The starting design is an antibody Fv modelled against phosphatidylglycerophosphatase A from an Acidobacteriota bacterium.

Target: MMTKARLAVALATWGGVGYFPVAPGTMGSLAAAAVGWLLVEYAGMPAWGFFPLALALFVPAAWSATETERANRAHDPGYVVIDEVVGQWFALAAIRPERWSDWLLAVLLFRLFDITKPPPIRRLEQLPAGWGVVADDAGAGLCAMMVLGAYRWLIASA

Starting design: VH: EVQLVQSGAEVKKPGESLKISCRGSGYDFEPPYAGWVRQMPGKGLEWMGIIHLIYGLTRYSPSFQGQVTISADKSINTAYLQWSSLKASDTAMYYCARVLDLKSSHTYLPLYWGQGTLVTVSS VL: DIQMTQSPSSLSASVGDRVTITCRASQSVGISLNWYQQKPGKTPKLLIYAAYRLLSGVPSRFSGSGSGTDFTLTISSLQPEDFATYYCQQGLDPQYISFGQGTKVEIK

A model of the two together, with the target as the first chain:
């Protein structure tokens, strides 16, 4: 029988990716991008589809992160990477999927905003339990999406 | 419901080898690290080192590098601490812990602790 | 190595007293500071992690504060079961985890 906590941990680790001993957050982002590529290439999903996909994942991600914290009695365990998936998919919503450089840029921008945590994103950390954890990654992803969208707009105008 | 059970107390002579164990159970999830802490009689807590239970990667405190070996058997959720040649100065209480890394606070947290294993080394 | 220095080394207090224990790191540890309670012959018990976060099930009379190099554990109203030795622990790097020397809290 799988307990509520075991299900929450399986989801929160993104199937175990979060246990990677080096840079588990970056590994979570890369795994999210890999799954995203499969969705675009083999399921025919348009890039803008990442936005509703990330929104749909937000609540399950916050739930799984909250349950993991409850089970560990500790805030924001390192093996929780579902928040990276949410943030990374938001960032991918602005890419042109045929351009490999857009994929790389989306990953790099998300990692930059997630690591540096500018003031608007930092305020989201005030939300309780797993909601703050996922919300600040979602905020970082949305910032990356907006920057990439602006970049794309500028090069198209040139 | 999480329990870390360490092997029983040991009385040894200098020069003998010893391997003590720490088995974890009751996890709905498993913290990925195990660590060892020494407490000499009447003294404070000393960190000895850490092992990643899945990948077997060990990192030793400089004070204990080369003096002990930390190992693990993931299949039975057990961490080990061993000496090839005990000294009288190794007389102490040894605790195991399961260690959780926390992202936002950038900290490694010994969260679950075993009951301790008293090792007595006397001639 | 980051050295952790606790102050005082011991103290005597009465039930109901407000008790403050400080911990100073030799270099900044951010909020990577945890507090433990250990009674004689018993396993250390985590009280506070990440400088200020109270572990679930720990009485609210315990609180932590500080960041960087200076940290404080406060017991707002000392109870008979709080007589123990308290340790701070920094955990920035798993290889270099270090504990303070301990603060013994005794009955006056």
């Amino acid at each position: 029988m799988m307990t509520k906590a075991r299900l929450a941990v399986a989801l929160a680790t993104w199937g175990g990716v979060g246990y990677f001993p080096v840079a588990p957050g970056t590994m979570g982002s890369l795994a999210a991008a890999a799954v995203g590529w499969l969705l675009v290439e083999y399921a025919g999903m348009p890039a803008w589809g990442f936005f509703p996909l990330a929104l749909a994942l937000f609540v399950p991600a916050a739930w799984s992160a909250t349950e993991t914290e409850r089970a560990n009695r500790a805030h924001d365990p390192g093996y929780v990477v579902i928040d990276e998936v949410v943030g990374q998919w938001f960032a991918l919503a602005a890419i042109r999927p045929e351009r490999w450089s857009d994929w790389l840029l989306a990953v790099l921008l998300f990692r930059l905003f997630d690591i540096t945590k500018p003031p608007p994103i930092r305020r989201l950390e005030q939300l309780p339990a797993g909601w703050g954890v996922v919300a600040d990654d979602a905020g970082a992803g949305l910032c990356a999406m907006m920057v990439l969208g602006a970049y794309r707009w500028l090069i198209a105008s040139a | 419901e999480v329990q870390l059970v360490q092997s029983g107390a040991e009385v040894k002579k200098p020069g003998e080898s010893l391997k003590i164990s720490c088995r974890g159970s009751g996890y709905d999830f498993e913290p990925p690290y195990a660590g060892w802490v020494r407490q000499m009689p009447g003294k404070g807590l000393e960190w000895m080192g850490i092992i990643h239970l899945i990948y077997g990667l060990t990192r030793y405190s400089p004070s204990f590098q080369g003096q002990v070996t930390i190992s693990a058997d993931k299949s039975i959720n057990t961490a080990y601490l061993q000496w090839s040649s005990l000294k009288a100065s190794d007389t102490a209480m040894y605790y195991c812990a399961r260690v959780l890394d926390l992202k936002s606070s950038h900290t490694y947290l010994p969260l679950y602790w075993g009951q301790g294993t008293l090792v007595t080394v006397s001639s | 190595d980051i050295q952790m220095t606790q102050s005082p080394s011991s103290l005597s207090a009465s039930v109901g007293d407000r008790v403050t224990i400080t911990c100073r790191a030799s270099q900044s540890v951010g909020i990577s500071l945890n507090w433990y309670q250990q009674k004689p012959g018993k396993t250390p018990k985590l009280l506070i992690y990440a400088a200020y976060r109270l572990l679930s099930g720990v009485p609210s009379r315990f609180s932590g504060s500080g960041s960087g190099t200076d940290f404080t554990l406060t017991i707002s109203s000392l109870q008979p079961e709080d007589f123990a030795t308290y340790y701070c622990q920094q955990g920035l790097d798993p290889q270099y985890i270090s504990f303070g020397q301990g603060t013994k809290v005794e009955i006056k």

All structures and binding changes are computed predictions, not measurements. Numbering runs sequentially along each chain; binder residues are marked VH or VL, and unmarked residues belong to the target.

The Fv covers three patches. In CDR-H1, VH D28 and VH F29 lie against helical residues, including A5, V9 and A71. CDR-H2 covers Y19, F20 and P21. CDR-H3 and VL flank the loop from R73 to V80, where VH K103 forms salt bridges with D76 and nearby D83. Each variant is built on and compared with the baseline, the best design so far.

## Variant 1: VH Y33V and VH P110L

VH Y33 grazes P21, and VH P110 has no lasting target contact. Taken as a pair, the replacements may well make the Fv bind far more tightly, according to the prediction, and both enter the baseline.

Neither new residue steadily touches the target, but contacts appear elsewhere: VH D28 meets R6, VH L102 meets A74, and the VH F29 backbone hydrogen-bonds to Y79. The gain may come from the loops settling differently.

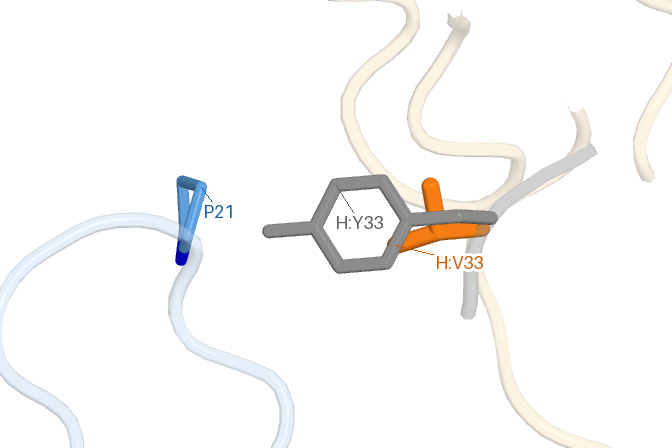
VH Y33V is shown near P21, with the old side chain gray, the new one orange and the target's residues blue. Dashes in these pictures mark polar contacts in a single prediction; only those that persist from model to model count as bonds in the text.

## Variant 2: VH L57P and VH L100T

VH L57 rests on P21, and VH L100 on N72 and P77. Against the baseline, this variant loses heavily on predicted affinity and is dropped.

It cannot be placed reliably on the target. Proline may distort CDR-H2, or the smaller, polar threonine may fill leucine's space poorly.

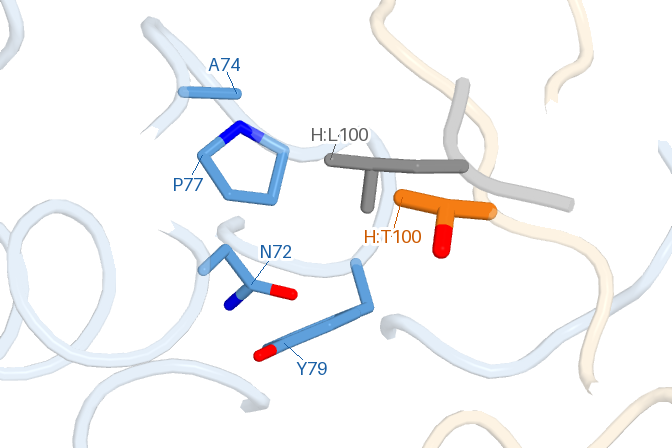
VH L100T is shown with N72, A74, P77 and Y79.

## Variant 3: VH G56L and VH L111V

VH G56 makes no consistent contact, while VH L111 lies against N72. Introducing both replacements raises the computed affinity, and they are carried forward.

VH L56 also lacks a steady contact, and VH V111 only brushes N72, so the contacts do not explain the gain.

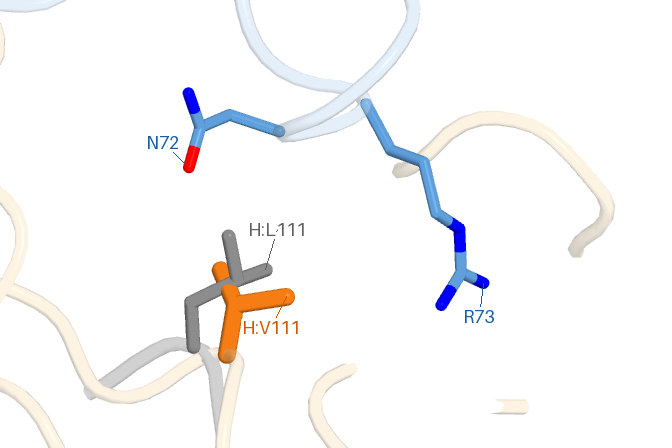
VH L111V is shown beside N72 and R73.

## Variant 4: VH F29K and VH L102E

VH F29 sits among A5, A8, V9, E67, T68 and A71, and VH L102 touches A74. Owing to the two replacements, the modelled complex weakens greatly, and the baseline stands.

No dependable binding arrangement emerges. Both changes put charge where a hydrophobic side chain sat, which is probably costly in the largely nonpolar pocket around VH F29.

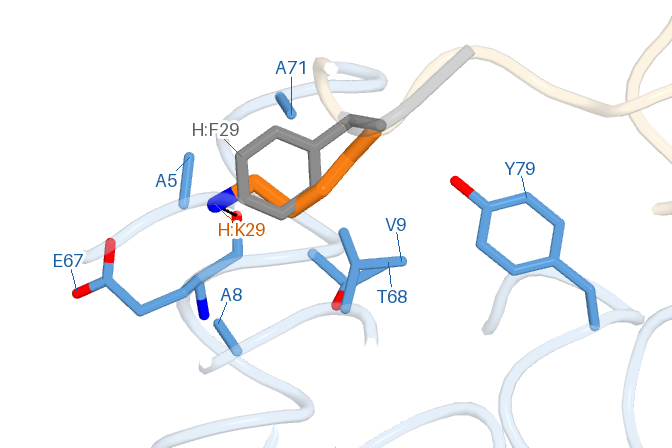
VH F29K is shown among A5, A8, V9, E67, T68, A71 and Y79.

## Variant 5: VH Y27N and VH E30L

VH Y27 lightly touches A71, as VH E30 does Y19. The computed verdict on this variant is beneficial, and both replacements join the baseline.

VH N27 has no persistent contact, and VH L30 still only skims Y19. The contacts leave the improvement unexplained, though an effect on the shape of CDR-H1 is possible.

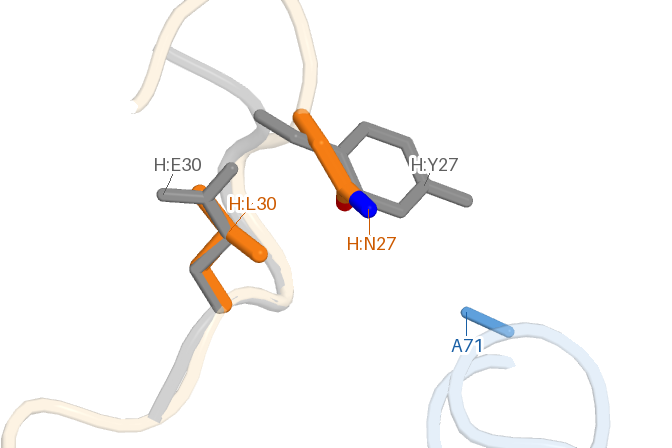
VH E30L and VH Y27N are shown with A71.

## Variant 6: VH D101R and VH L102Y

VH D101 shares a backbone hydrogen bond with G78, and VH L102 contacts A74. The expected effect is that binding gets neither stronger nor weaker, so neither replacement is kept.

VH R101 retains that bond and adds packing and another hydrogen bond to G78. VH Y102 lies on H75 and D76, while VH S104 loses its backbone bond to D76. The gains and losses may cancel.

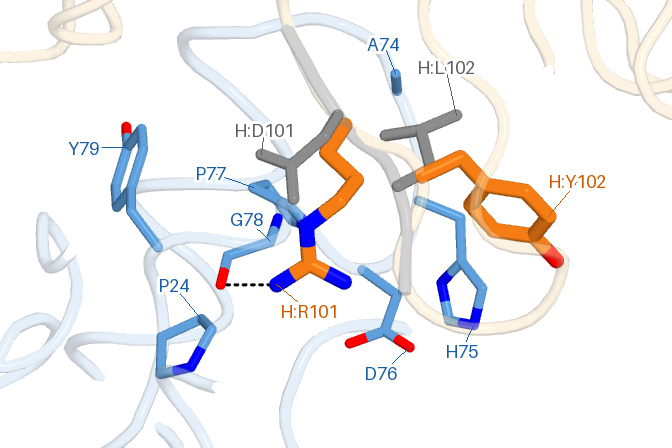
VH D101R and VH L102Y are shown with P24 and the stretch from A74 to Y79.

## Variant 7: VH D101S and VH Y112R

VH D101 bonds to G78, while VH Y112 hydrogen-bonds to the A71 backbone and to N72, which it also leans on. Taken as a whole, the variant is predicted to bind about as tightly as the baseline, which stays.

VH S101 keeps the G78 bond, which needs no side chain. VH R112 keeps the A71 bond but brings positive charge near R73. Added packing by VH L100 and VH V111 may compensate.

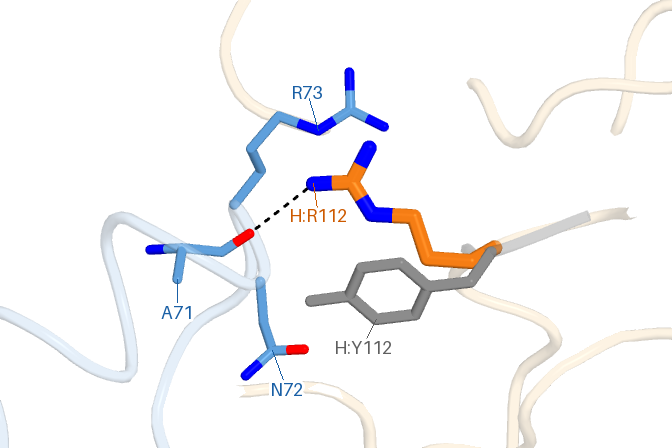
VH Y112R is shown with A71, N72 and R73.

## Variant 8: VH F29T and VL S56Y

VH F29 fills its helical pocket, and VL S56 holds R73 through packing and a backbone hydrogen bond. Against the baseline, the variant loses by a wide margin on computed affinity and is discarded.

VL Y56 keeps R73 and adds contacts with E69 and R70. VH T29, however, reaches only A5 and V9 and loses the Y79 bond, making an underfilled pocket the likelier cause.

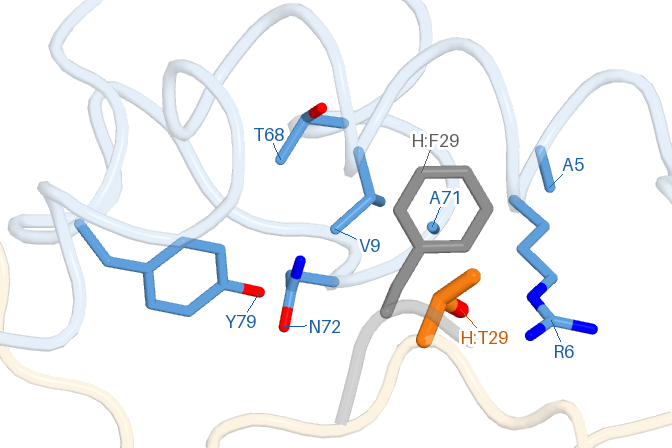
VH F29T is shown with target residues including A5, V9, T68, A71 and Y79.

## Variant 9: VH I54R and VH L102I

VH I54 lies against Y19, and VH L102 against A74. Introducing these replacements leaves the modelled affinity about the same, and the baseline is unchanged.

VH R54 still covers Y19, perhaps using its long aliphatic stem. VH I102 shifts to H75, and VH K103 trades packing on G78 for a salt bridge with E84, without evident net benefit.

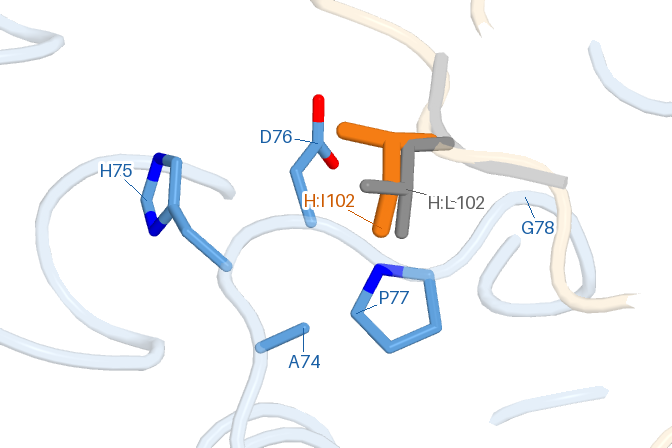
VH L102I is shown along the loop from A74 to G78.

## Variant 10: VH F29M and VH D101L

VH F29 occupies the pocket, and VH D101 pairs with the G78 backbone. The predicted effect is that binding gets weaker, so the variant is set aside.

VH M29 keeps every pocket contact except A8, and VH L101 keeps the backbone bond while adding packing on G78. Flexible methionine may fit less snugly than a ring, although a cost from leucine cannot be excluded.

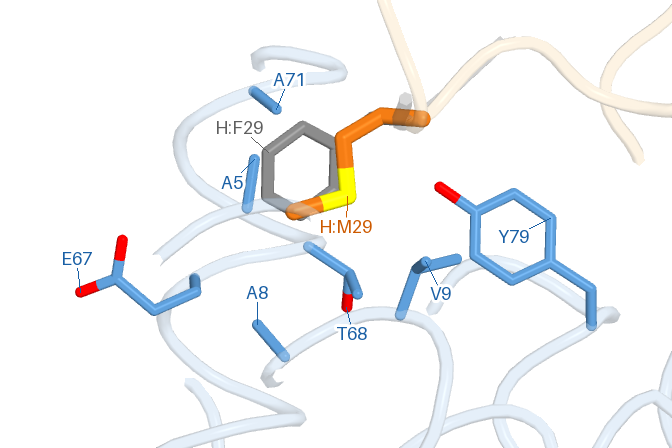
VH F29M is shown among A5, A8, V9, E67, T68, A71 and Y79.

## Variant 11: VH F29S and VH Y112W

VH F29 lies between the helices, and VH Y112 bonds to A71 and N72. With these replacements, the predicted complex weakens sharply, and neither is retained.

VH S29 merely grazes V9 and N72, and VH W112 touches N72 without hydrogen bonds. The VH K103 salt bridge to D76 and the VL S56 bond to R73 also disappear. Emptying the pocket may loosen the wider interface.

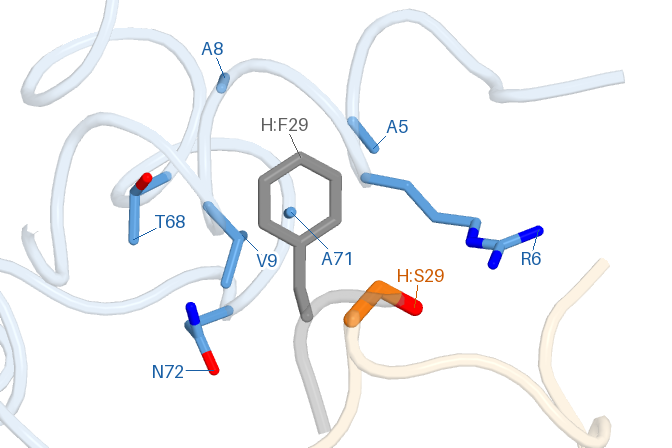
VH F29S is shown with target residues including A5, A8, V9, A71 and N72.

## Variant 12: VH F29Y and VH Y112Q

The same pocket residue and the same partner of A71 and N72 are replaced. Taken together, the changes are expected to leave binding about as tight as in the baseline, which remains.

VH Y29 reproduces all of phenylalanine's contacts, suggesting that the aromatic ring is what counts. VH Q112 loses steady contact, while VH L100 and VH V111 gain packing that may offset this.

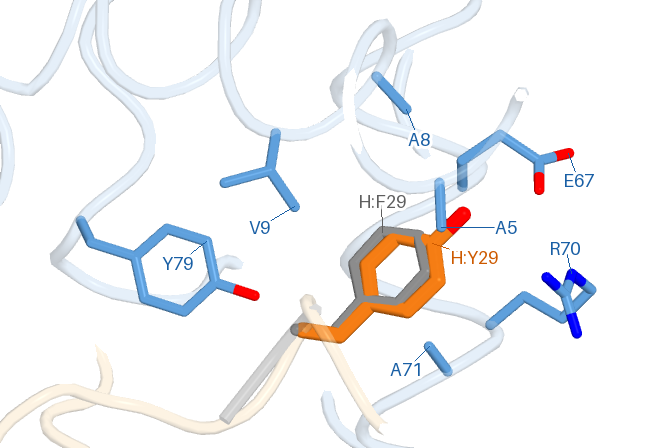
VH F29Y is shown with A5, A8, V9, E67, R70, A71 and Y79.

## Variant 13: VH L100V and VH S104A

VH L100 contacts N72, and VH S104 rests on D76 and bonds to it through its own backbone. Against the baseline, the variant loses on predicted affinity and is dropped.

VH V100 and VH A104 scarcely reach those partners. Shorter side chains probably loosen the hold of CDR-H3, though the two effects cannot be separated.

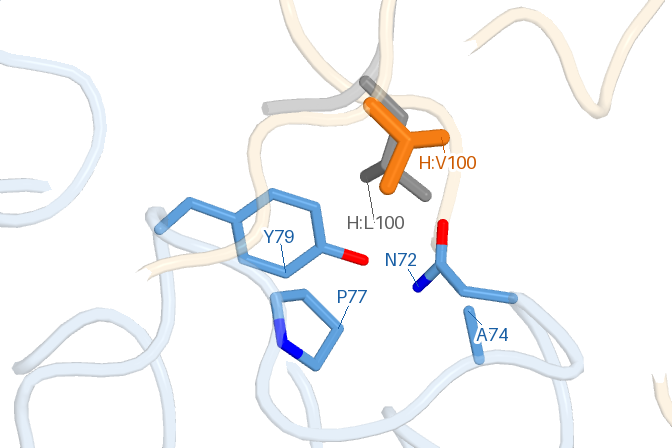
VH L100V is shown with N72, A74, P77 and Y79.

## Variant 14: VH P32K and VH Y112R

VH P32 touches Y19, and VH Y112 engages A71 and N72. Introducing the pair roughly preserves the computed affinity, and the baseline holds.

VH K32 still contacts Y19, now joined by packing from VH H52. VH R112 again bonds to A71 close to R73, and any repulsion may be balanced by VH L100 reaching P77 and Y79.

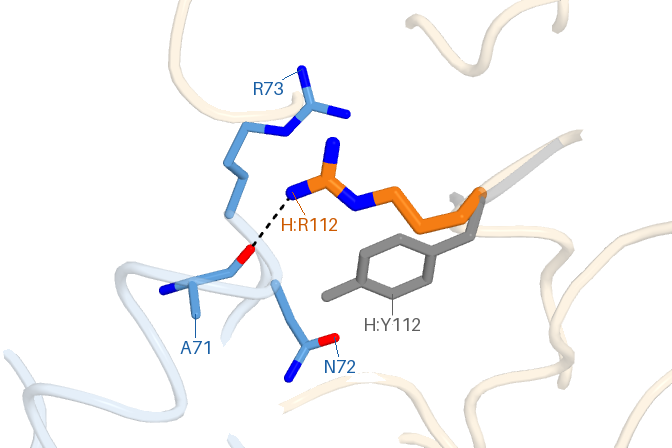
VH Y112R is shown beside A71, N72 and R73.

## Variant 15: VH D28V and VH Y55F

VH D28 touches A5 and forms a salt bridge with R6, while VH Y55 covers F20 and P21. With both replaced, the modelled complex stays about as stable as before, and neither change is adopted.

VH V28 lies on A5, R6 and V9, so nonpolar contact may substitute for the salt bridge. VH F55 keeps both partners, suggesting that the hydroxyl is dispensable.

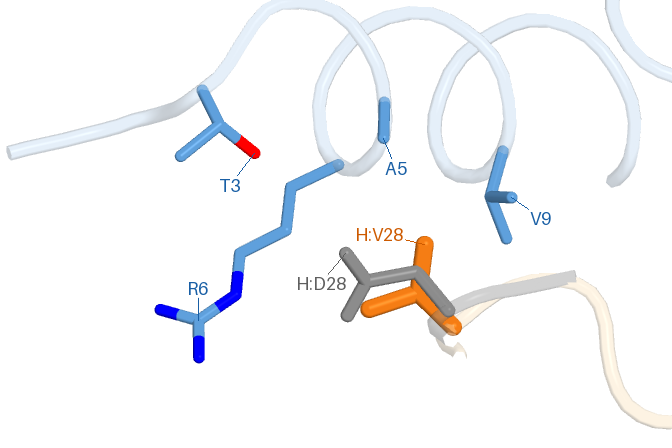
VH D28V is shown with T3, A5, R6 and V9.

## Variant 16: VH Y112I and VL S56T

VH Y112 bonds to A71 and N72, and VL S56 to R73. The computed verdict is that the replacements are inconsequential, and the baseline stands.

VH I112 has no regular contact, whereas VL T56 adds a hydrogen bond to the R73 backbone. That bond and extra packing by VH L100 and VH V111 may cover the loss.

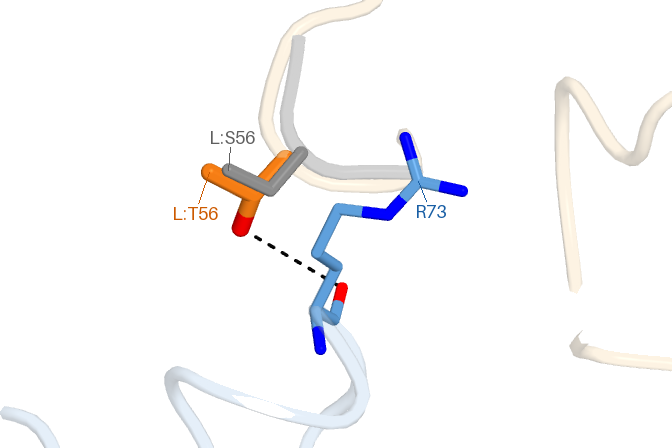
VL S56T is shown next to R73.

## The resulting design

The best design is variant 5, which carries VH Y27N, VH E30L, VH Y33V, VH G56L, VH P110L and VH L111V and is predicted to bind far more tightly than the start.

Final design: VH: EVQLVQSGAEVKKPGESLKISCRGSGNDFLPPVAGWVRQMPGKGLEWMGIIHLIYLLTRYSPSFQGQVTISADKSINTAYLQWSSLKASDTAMYYCARVLDLKSSHTYLLVYWGQGTLVTVSS VL: DIQMTQSPSSLSASVGDRVTITCRASQSVGISLNWYQQKPGKTPKLLIYAAYRLLSGVPSRFSGSGSGTDFTLTISSLQPEDFATYYCQQGLDPQYISFGQGTKVEIK

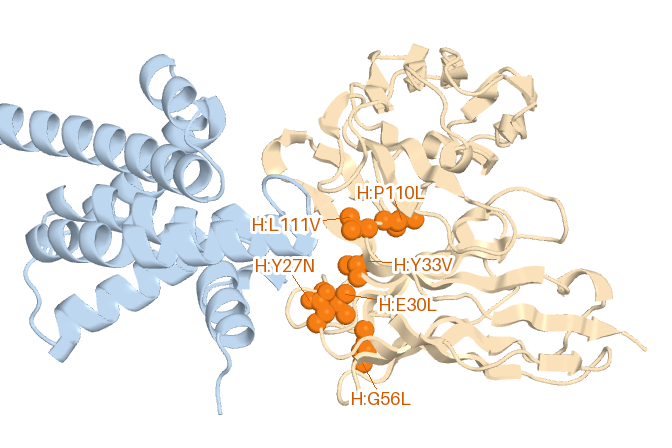
The final complex is shown with the target pale blue, the binder pale orange and side chains that differ from the start as orange spheres.

The retained replacements arrive in pairs and make little direct contact, so they probably act by adjusting the loops around the existing interface.

At that interface, the predictions favor an aromatic ring, phenylalanine or tyrosine, at VH position 29 in the pocket between the helices. They also favor keeping VH L100 against N72 and VH S104 against D76. In the best design, the target loop is further held by the salt bridges of VH K103 and the backbone bonds of VH D101 and VL S56, while an aromatic at VH position 55 covers F20 and P21. VH positions 28, 32, 54 and 112 tolerate different chemistry without a predicted gain.

The predictions argue most consistently against small or charged residues at VH position 29, and also against shortening VH L100. Proline at VH position 57 and glutamate at VH position 102 warrant caution, although neither is tested alone.